# Mutating a minibinder against a DUF4890 domain-containing protein

The target is a DUF4890 domain-containing protein from Flavobacteriaceae.

Target sequence: MLGTQNVSAQSLSQNQDRPEVAAKTQLHELTNQLNLSGEQGRTIYRALVTREVSYRKSVETNGAKSTQVSSDNKNTDAVFYAEMKKILKPEQFKKWESSLKK

Starting binder: MSPEAKAIIASAEELIKVMEDPSNKDEDKVFAKFMKISDELHEAEKKVSKKDRKILEEVADELLKTYMKYMARMDAEKAAEAANQ

The two are predicted to dock like this:
Amino acid sequence: MLGTQNVSAQSLSQNQDRPEVAAKTQLHELTNQLNLSGEQGRTIYRALVTREVSYRKSVETNGAKSTQVSSDNKNTDAVFYAEMKKILKPEQFKKWESSLKK
Amino acid sequence: MSPEAKAIIASAEELIKVMEDPSNKDEDKVFAKFMKISDELHEAEKKVSKKDRKILEEVADELLKTYMKYMARMDAEKAAEAANQ
């Protein structure tokens, strides 16, 4: 199970900020966790904005309790996971991936 | 609308022009300005009337949409550059 679904759902339900502002908060957390370079940060920020927008669009289209939202979120999470794997160095990726598991 | 909010809108409109200019390739500068102006728009939305908030939201929507297009264009240009080598 990808732990990002829980974080994403919590972000949507608790965060009334615009997606680009919510993504900034998430980027600050990741930068501190992983010691991101400037280019990594810029590329991950775009991925965070895309993920946030995708989550919100699915909820807007389908309603928050729809099974389509659950399916859409799994696809969105998979895309984000693949982006992080491409962007992060192997050591950073292992650390990030481990933080998803509780 | 307050002079402060008008200034933020003007800075957003200027960044939109920068991002739409095909000759501008300084991604780090664009990123830093986008982050700053997005925060300023967000904070300004809290301090204005409902009518003015809608205007700020429309500006923020355009700024975000333009930023995402800019990043997609930069990626496409980098891919085209790689193909020519």
């Amino acid at each position: 199970m990808l732990g990002t679904q829980n974080v994403s759902a919590q972000s949507l339900s608790q965060n009334q900020d615009r997606p680009e502002v919510a993504a900034k908060t998430q980027l600050h957390e990741l930068t501190n966790q992983l010691n991101l370079s400037g280019e990594q940060g810029r590329t991950i920020y775009r991925a965070l904005v895309t993920r946030e927008v995708s989550y919100r669009k699915s909820v807007e289209t389908n309603g928050a309790k729809s099974t389509q939202v659950s399916s859409d979120n799994k696809n969105t999470d998979a895309v984000f996971y693949a982006e992080m794997k491409k962007i992060l160095k192997p050591e950073q990726f292992k650390k990030w991936e481990s933080s998803l598991k509780k | 609308m307050s002079p402060e909010a008008k200034a933020i809108i003007a800075s957003a409109e200027e960044l939109i022009k920068v991002m739409e200019d095909p000759s501008n390739k300084d991604e780090d500068k664009v990123f830093a300005k986008f982050m700053k102006i997005s925060d300023e728009l967000h904070e300004a939305e809290k301090k204005v009337s409902k009518k003015d908030r809608k205007i700020l939201e429309e500006v923020a929507d355009e700024l975000l949409k333009t930023y995402m297009k800019y990043m997609a264009r930069m990626d496409a240009e980098k891919a085209a550059e790689a193909a020519n080598q």

All structures and binding outcomes here are computed predictions, not measurements.

## Candidate 1: F34H

For binding to the target, F34H is predicted to be beneficial. On binder helix 2, F34 rests against target E20 and Y45. Histidine gives up E20 but stays against Y45 and hydrogen-bonds to it, which probably explains the gain. Binder L64 also picks up target V49. This becomes the current lead.

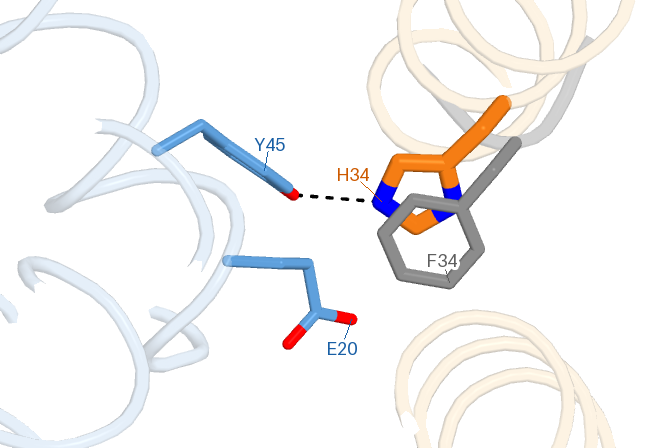
F34H beside target E20 and Y45, with the old side chain gray, the new one orange and target residues blue. Dashes in these pictures mark polar contacts in a single prediction; the text counts only contacts that most of the models share.

## Candidate 2: E40L and H42N

Here's the takeaway for E40L with H42N: predicted binding improves. Both lie on helix 2, but position 40 makes no lasting target contact either way. N42 keeps histidine's packing against target D17 and V21, adding hydrogen bonds to D17 and the R18 backbone. Binder K46 gains a salt bridge to D17, although binder E43 now sits near that same negative charge. H42N looks like the contributor, but it isn't tested alone. Both mutations carry forward.

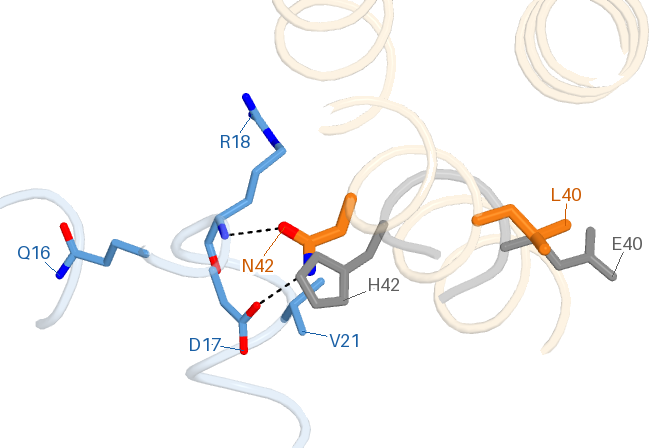
H42N and E40L, with target Q16, D17, R18 and V21.

## Candidate 3: L64Y

The binder bearing L64Y is predicted to engage the target far less tightly than the current lead does. On helix 3, L64 lies against target E20 and V49; tyrosine keeps only E20. The binder shifts, and its N42 loses both hydrogen bonds, suggesting that the ring is too bulky here.

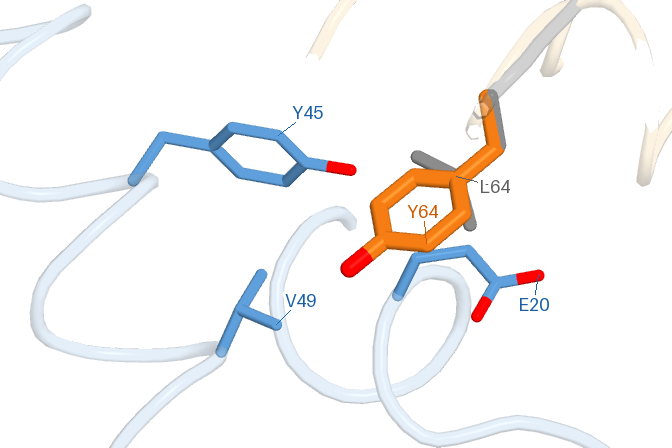
L64Y near target E20, Y45 and V49, with the old binder overlaid on the new pose.

## Candidate 4: F31Y and Y67W

For modelled binding, F31Y with Y67W is detrimental. On helix 2, F31 contacts target L27, R42 and Y45, and the more polar tyrosine loses L27. On helix 3, W67 keeps target Y45 and adds R46, while binder E27 loses its salt bridge to target R42. Either enlarged ring could be responsible.

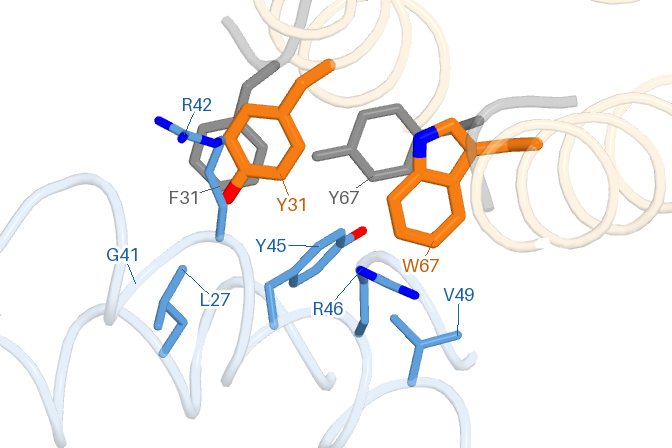
F31Y and Y67W among target L27, R42, Y45 and R46.

## Candidate 5: E45Q and L64I

With E45Q and L64I, predicted binding holds steady. Binder position 45 only grazes the target before and after. I64 preserves the contacts with target E20 and V49, so a similarly sized aliphatic side chain seems acceptable. Neither mutation is kept.

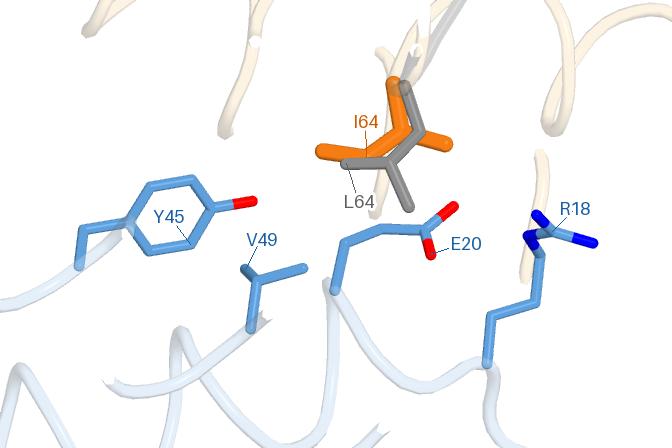
L64I with target R18, E20, Y45 and V49.

## Candidate 6: M71G

The M71G binder is expected to engage the target more tightly than the current lead does. On helix 3, M71 leans on target R42 and R46. Glycine hardly reaches R46, but binder Y67 now packs against that arginine. Removing the methionine may let R46 settle against the ring. M71G joins the current lead.

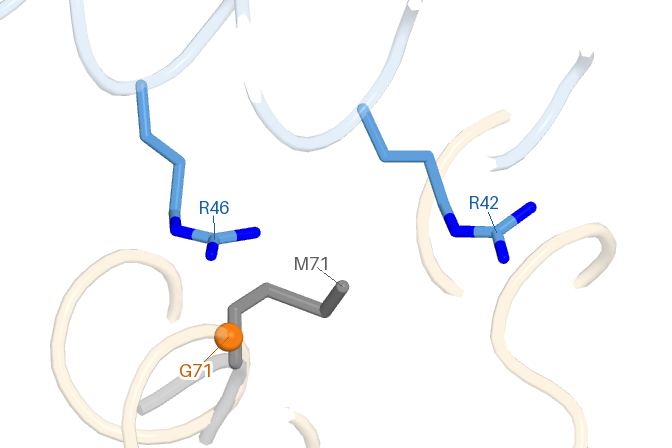
M71G beside target R42 and R46.

## Candidate 7: D75N

For predicted binding, D75N is neutral. The uncharged amide loses the salt bridge from helix 3 to target R46, so that charge pair apparently contributes little. The current lead keeps D75.

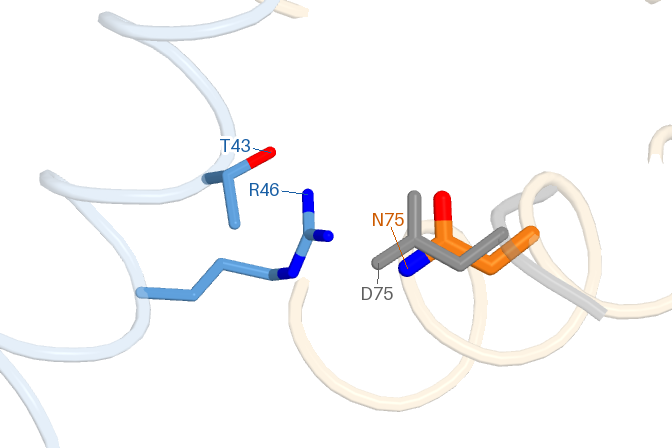
D75N near target T43 and R46.

## Candidate 8: A60Y and M68E

The takeaway for A60Y with M68E: computed binding deteriorates sharply. On helix 3, Y60 keeps alanine's contact with target R18 and adds E20, while E68 gives up methionine's packing against target R46 and V49. Binder F31 also loses target L27. A carboxylate beside valine or crowding by tyrosine could each be costly.

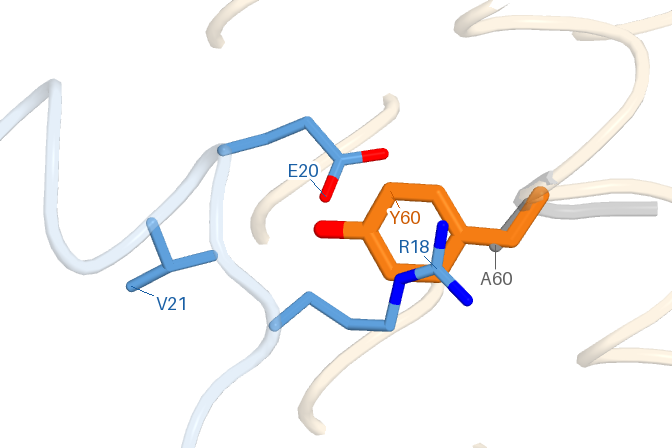
A60Y with target R18, E20 and V21.

## Candidate 9: R53T and D75Q

The binder bearing R53T and D75Q is predicted to bind about as tightly as the current lead. Position 53 has no persistent target contact, and Q75 replaces the salt bridge to target R46 with a hydrogen bond. Charge again looks optional at 75, and neither mutation is adopted.

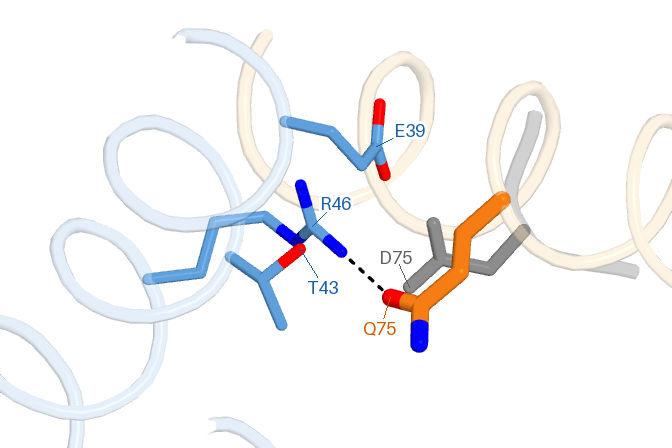
D75Q near target E39, T43 and R46.

## Candidate 10: F31K and H34Q

For predicted binding, F31K with H34Q is severely detrimental. In the current lead, both rings press against target Y45, and F31 also reaches target L27 and R42. The variant cannot be placed reliably, so its contacts are unknown. Losing both rings around Y45 is a plausible cause.

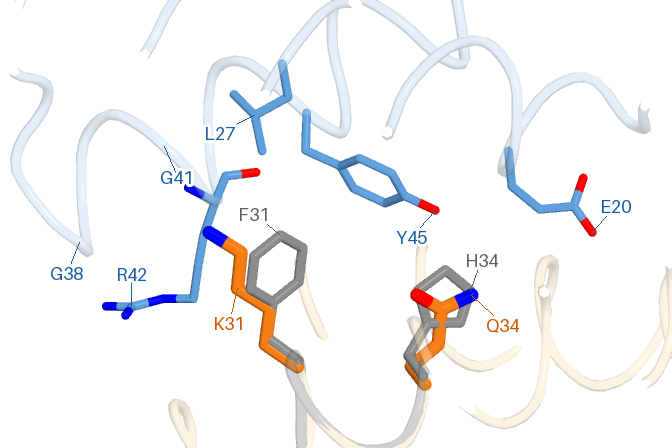
F31K and H34Q overlaid on the earlier pose, near target E20, L27, R42 and Y45.

## Candidate 11: M35E

Here's the takeaway for M35E: modelled binding holds steady. On helix 2, methionine touches target K24 and Y45. Glutamate keeps K24 and trades Y45 for a hydrogen bond to target H28, perhaps an even exchange. M35 stays.

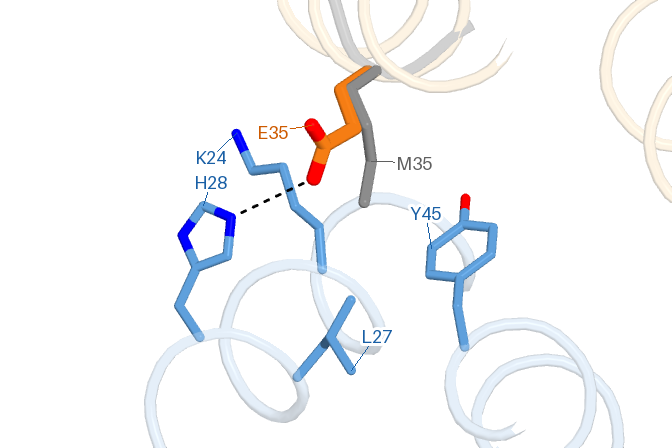
M35E among target K24, L27, H28 and Y45.

## Candidate 12: D28F and F31D

With D28F and F31D, the binder is expected to hold the target far less tightly than the current lead does. F28 cannot form aspartate's salt bridge to target R42, and D31 abandons target L27, R42 and Y45 for R46. The binder repositions, its E27 also switching from R42 to R46. Charging the hydrophobic position 31 is a likely cause, though D28F may contribute.

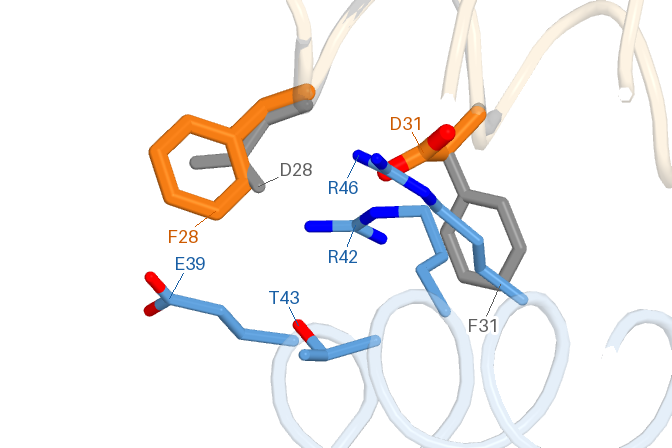
F31D and D28F near target E39, R42, T43 and R46, with the old binder overlaid on the new pose.

## Candidate 13: L64F and G71M

For computed binding, L64F with G71M is strongly detrimental. F64 keeps target E20 and V49 and adds P19, but binder N42 loses its bond to the target R18 backbone. The restored M71 contacts target R46 while binder Y67 loses it, consistent with the two competing for that arginine.

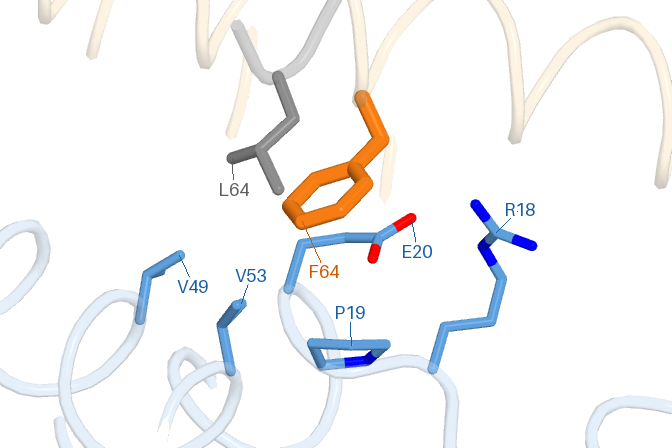
L64F with target R18, P19, E20, V49 and V53.

## Candidate 14: Y67L

With Y67L, predicted binding is essentially unchanged. Leucine retains target Y45 but loses R46. The ring's contact with R46 therefore seems dispensable, and may not be why M71G helps. The current lead keeps Y67.

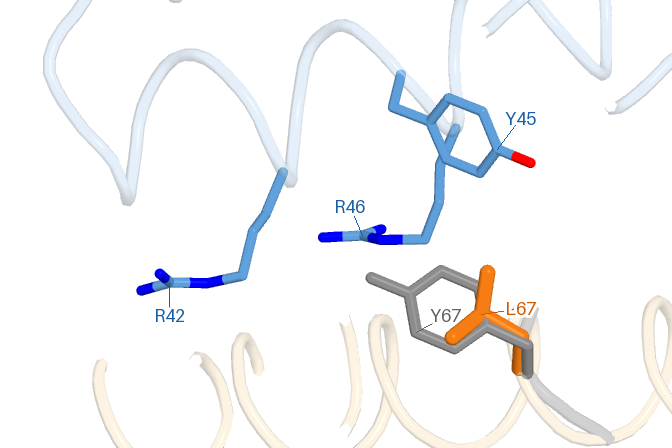
Y67L beside target R42, Y45 and R46.

## Candidate 15: M68W

The M68W binder is predicted to engage the target less tightly than the current lead does. Both side chains meet target R46 and V49, so the contacts don't explain the drop. Flexible methionine may simply fit better than a rigid indole.

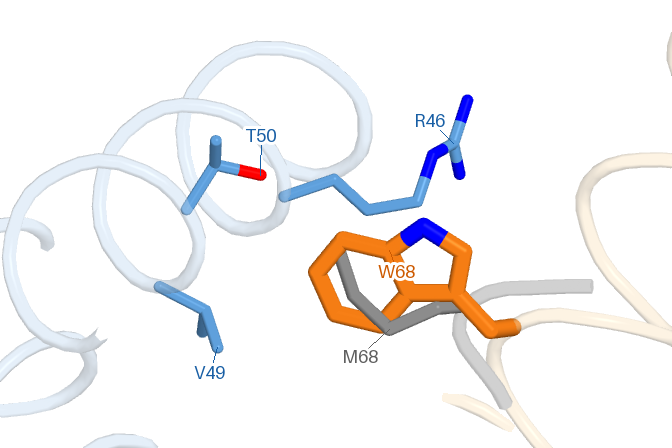
M68W near target R46, V49 and T50.

## Candidate 16: L64F

For predicted binding, L64F alone is strongly detrimental. Phenylalanine still reaches target E20 and V49, but binder M68 loses V49. Tyrosine also fares badly here, which points to aromatic bulk as the problem, with or without a hydroxyl.

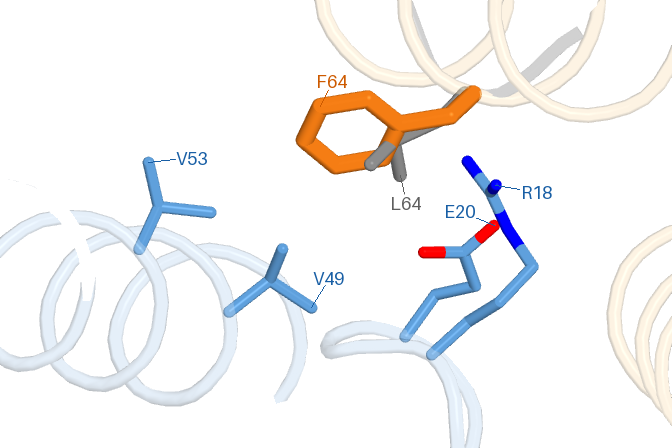
L64F among target R18, E20, V49 and V53.

## Candidate 17: F31V and Y67E

The takeaway for F31V with Y67E: modelled binding falls steeply. The smaller V31 keeps target R42 but loses L27 and Y45. E67 trades its packing for a salt bridge to target R46, which apparently cannot make up for both positions leaving Y45.

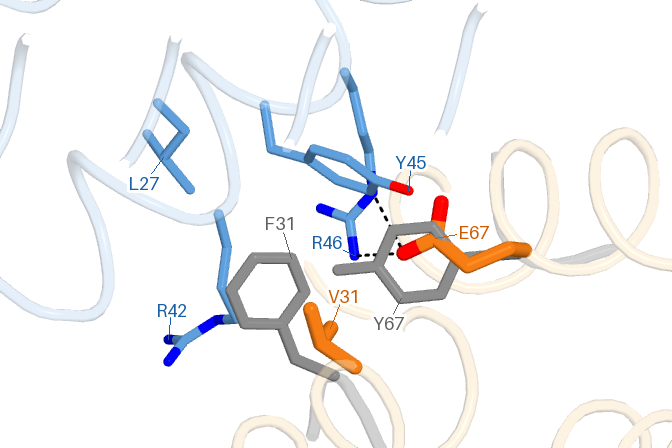
F31V and Y67E with target L27, R42, Y45 and R46.

## Candidate 18: E27A

The E27A binder is expected to bind about as tightly as the current lead. On helix 2, alanine still touches target R42 without the salt bridge. Binder K78 moves from that arginine's like charge toward target E39, possibly compensating. E27 is retained.

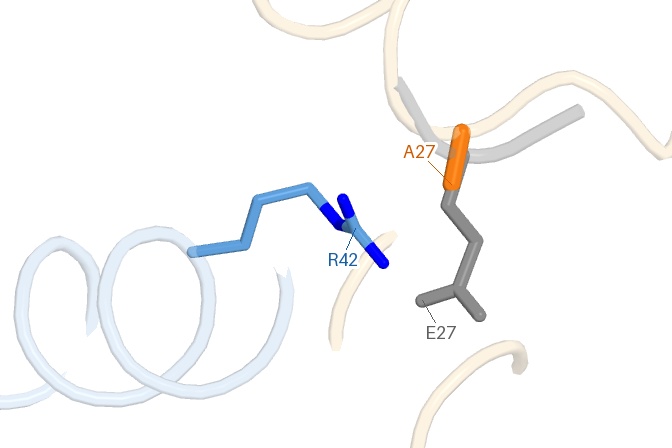
E27A beside target R42.

## Candidate 19: D28E and A72G

For predicted binding, D28E with A72G is neutral. The longer E28 loses the salt bridge to target R42, and position 72 only brushes target R46 either way. This bridge also looks expendable, and neither mutation is kept.

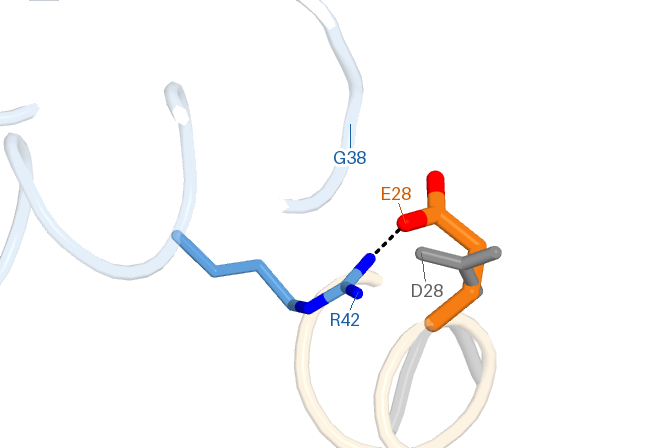
D28E near target G38 and R42.

## The final design and what this target wants

The best design is candidate 6, carrying F34H, E40L, H42N and M71G. It is predicted to bind far better than the starting binder, with a confidently modelled interface.

Final binder: MSPEAKAIIASAEELIKVMEDPSNKDEDKVFAKHMKISDLLNEAEKKVSKKDRKILEEVADELLKTYMKYGARMDAEKAAEAANQ

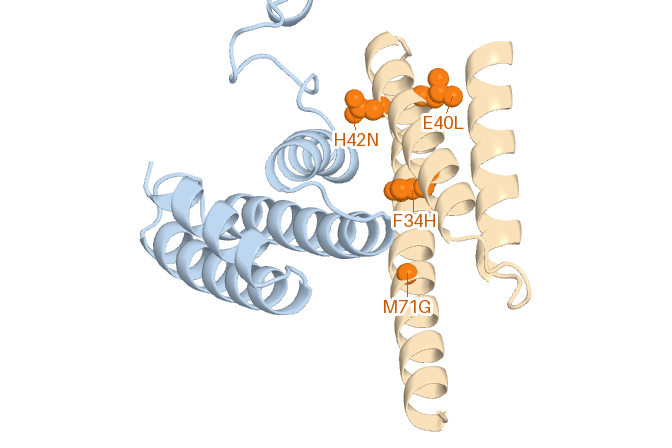
The final complex, with the target pale blue, the binder pale orange and side chains that differ from the start as orange spheres.

The predictions favor close packing around target Y45 and V49. Keep phenylalanine at binder position 31: every replacement loses ground, though each comes with a second mutation. Position 34 favors histidine, which both packs and hydrogen-bonds with Y45, and 67 accepts tyrosine or leucine. Use leucine or isoleucine at 64, flexible methionine at 68, and glycine over methionine at 71.

At the target's D17 and R18 loop, the predictions favor a hydrogen-bonding asparagine at binder position 42, introduced alongside L40. The salt bridges from binder positions 27, 28 and 75 to target R42 and R46 each appear individually dispensable.

To preserve predicted binding, avoid aromatic rings at 64, tryptophan at 68, the A60Y and M68E combination, and paired changes that replace F31 and strip packing from target Y45.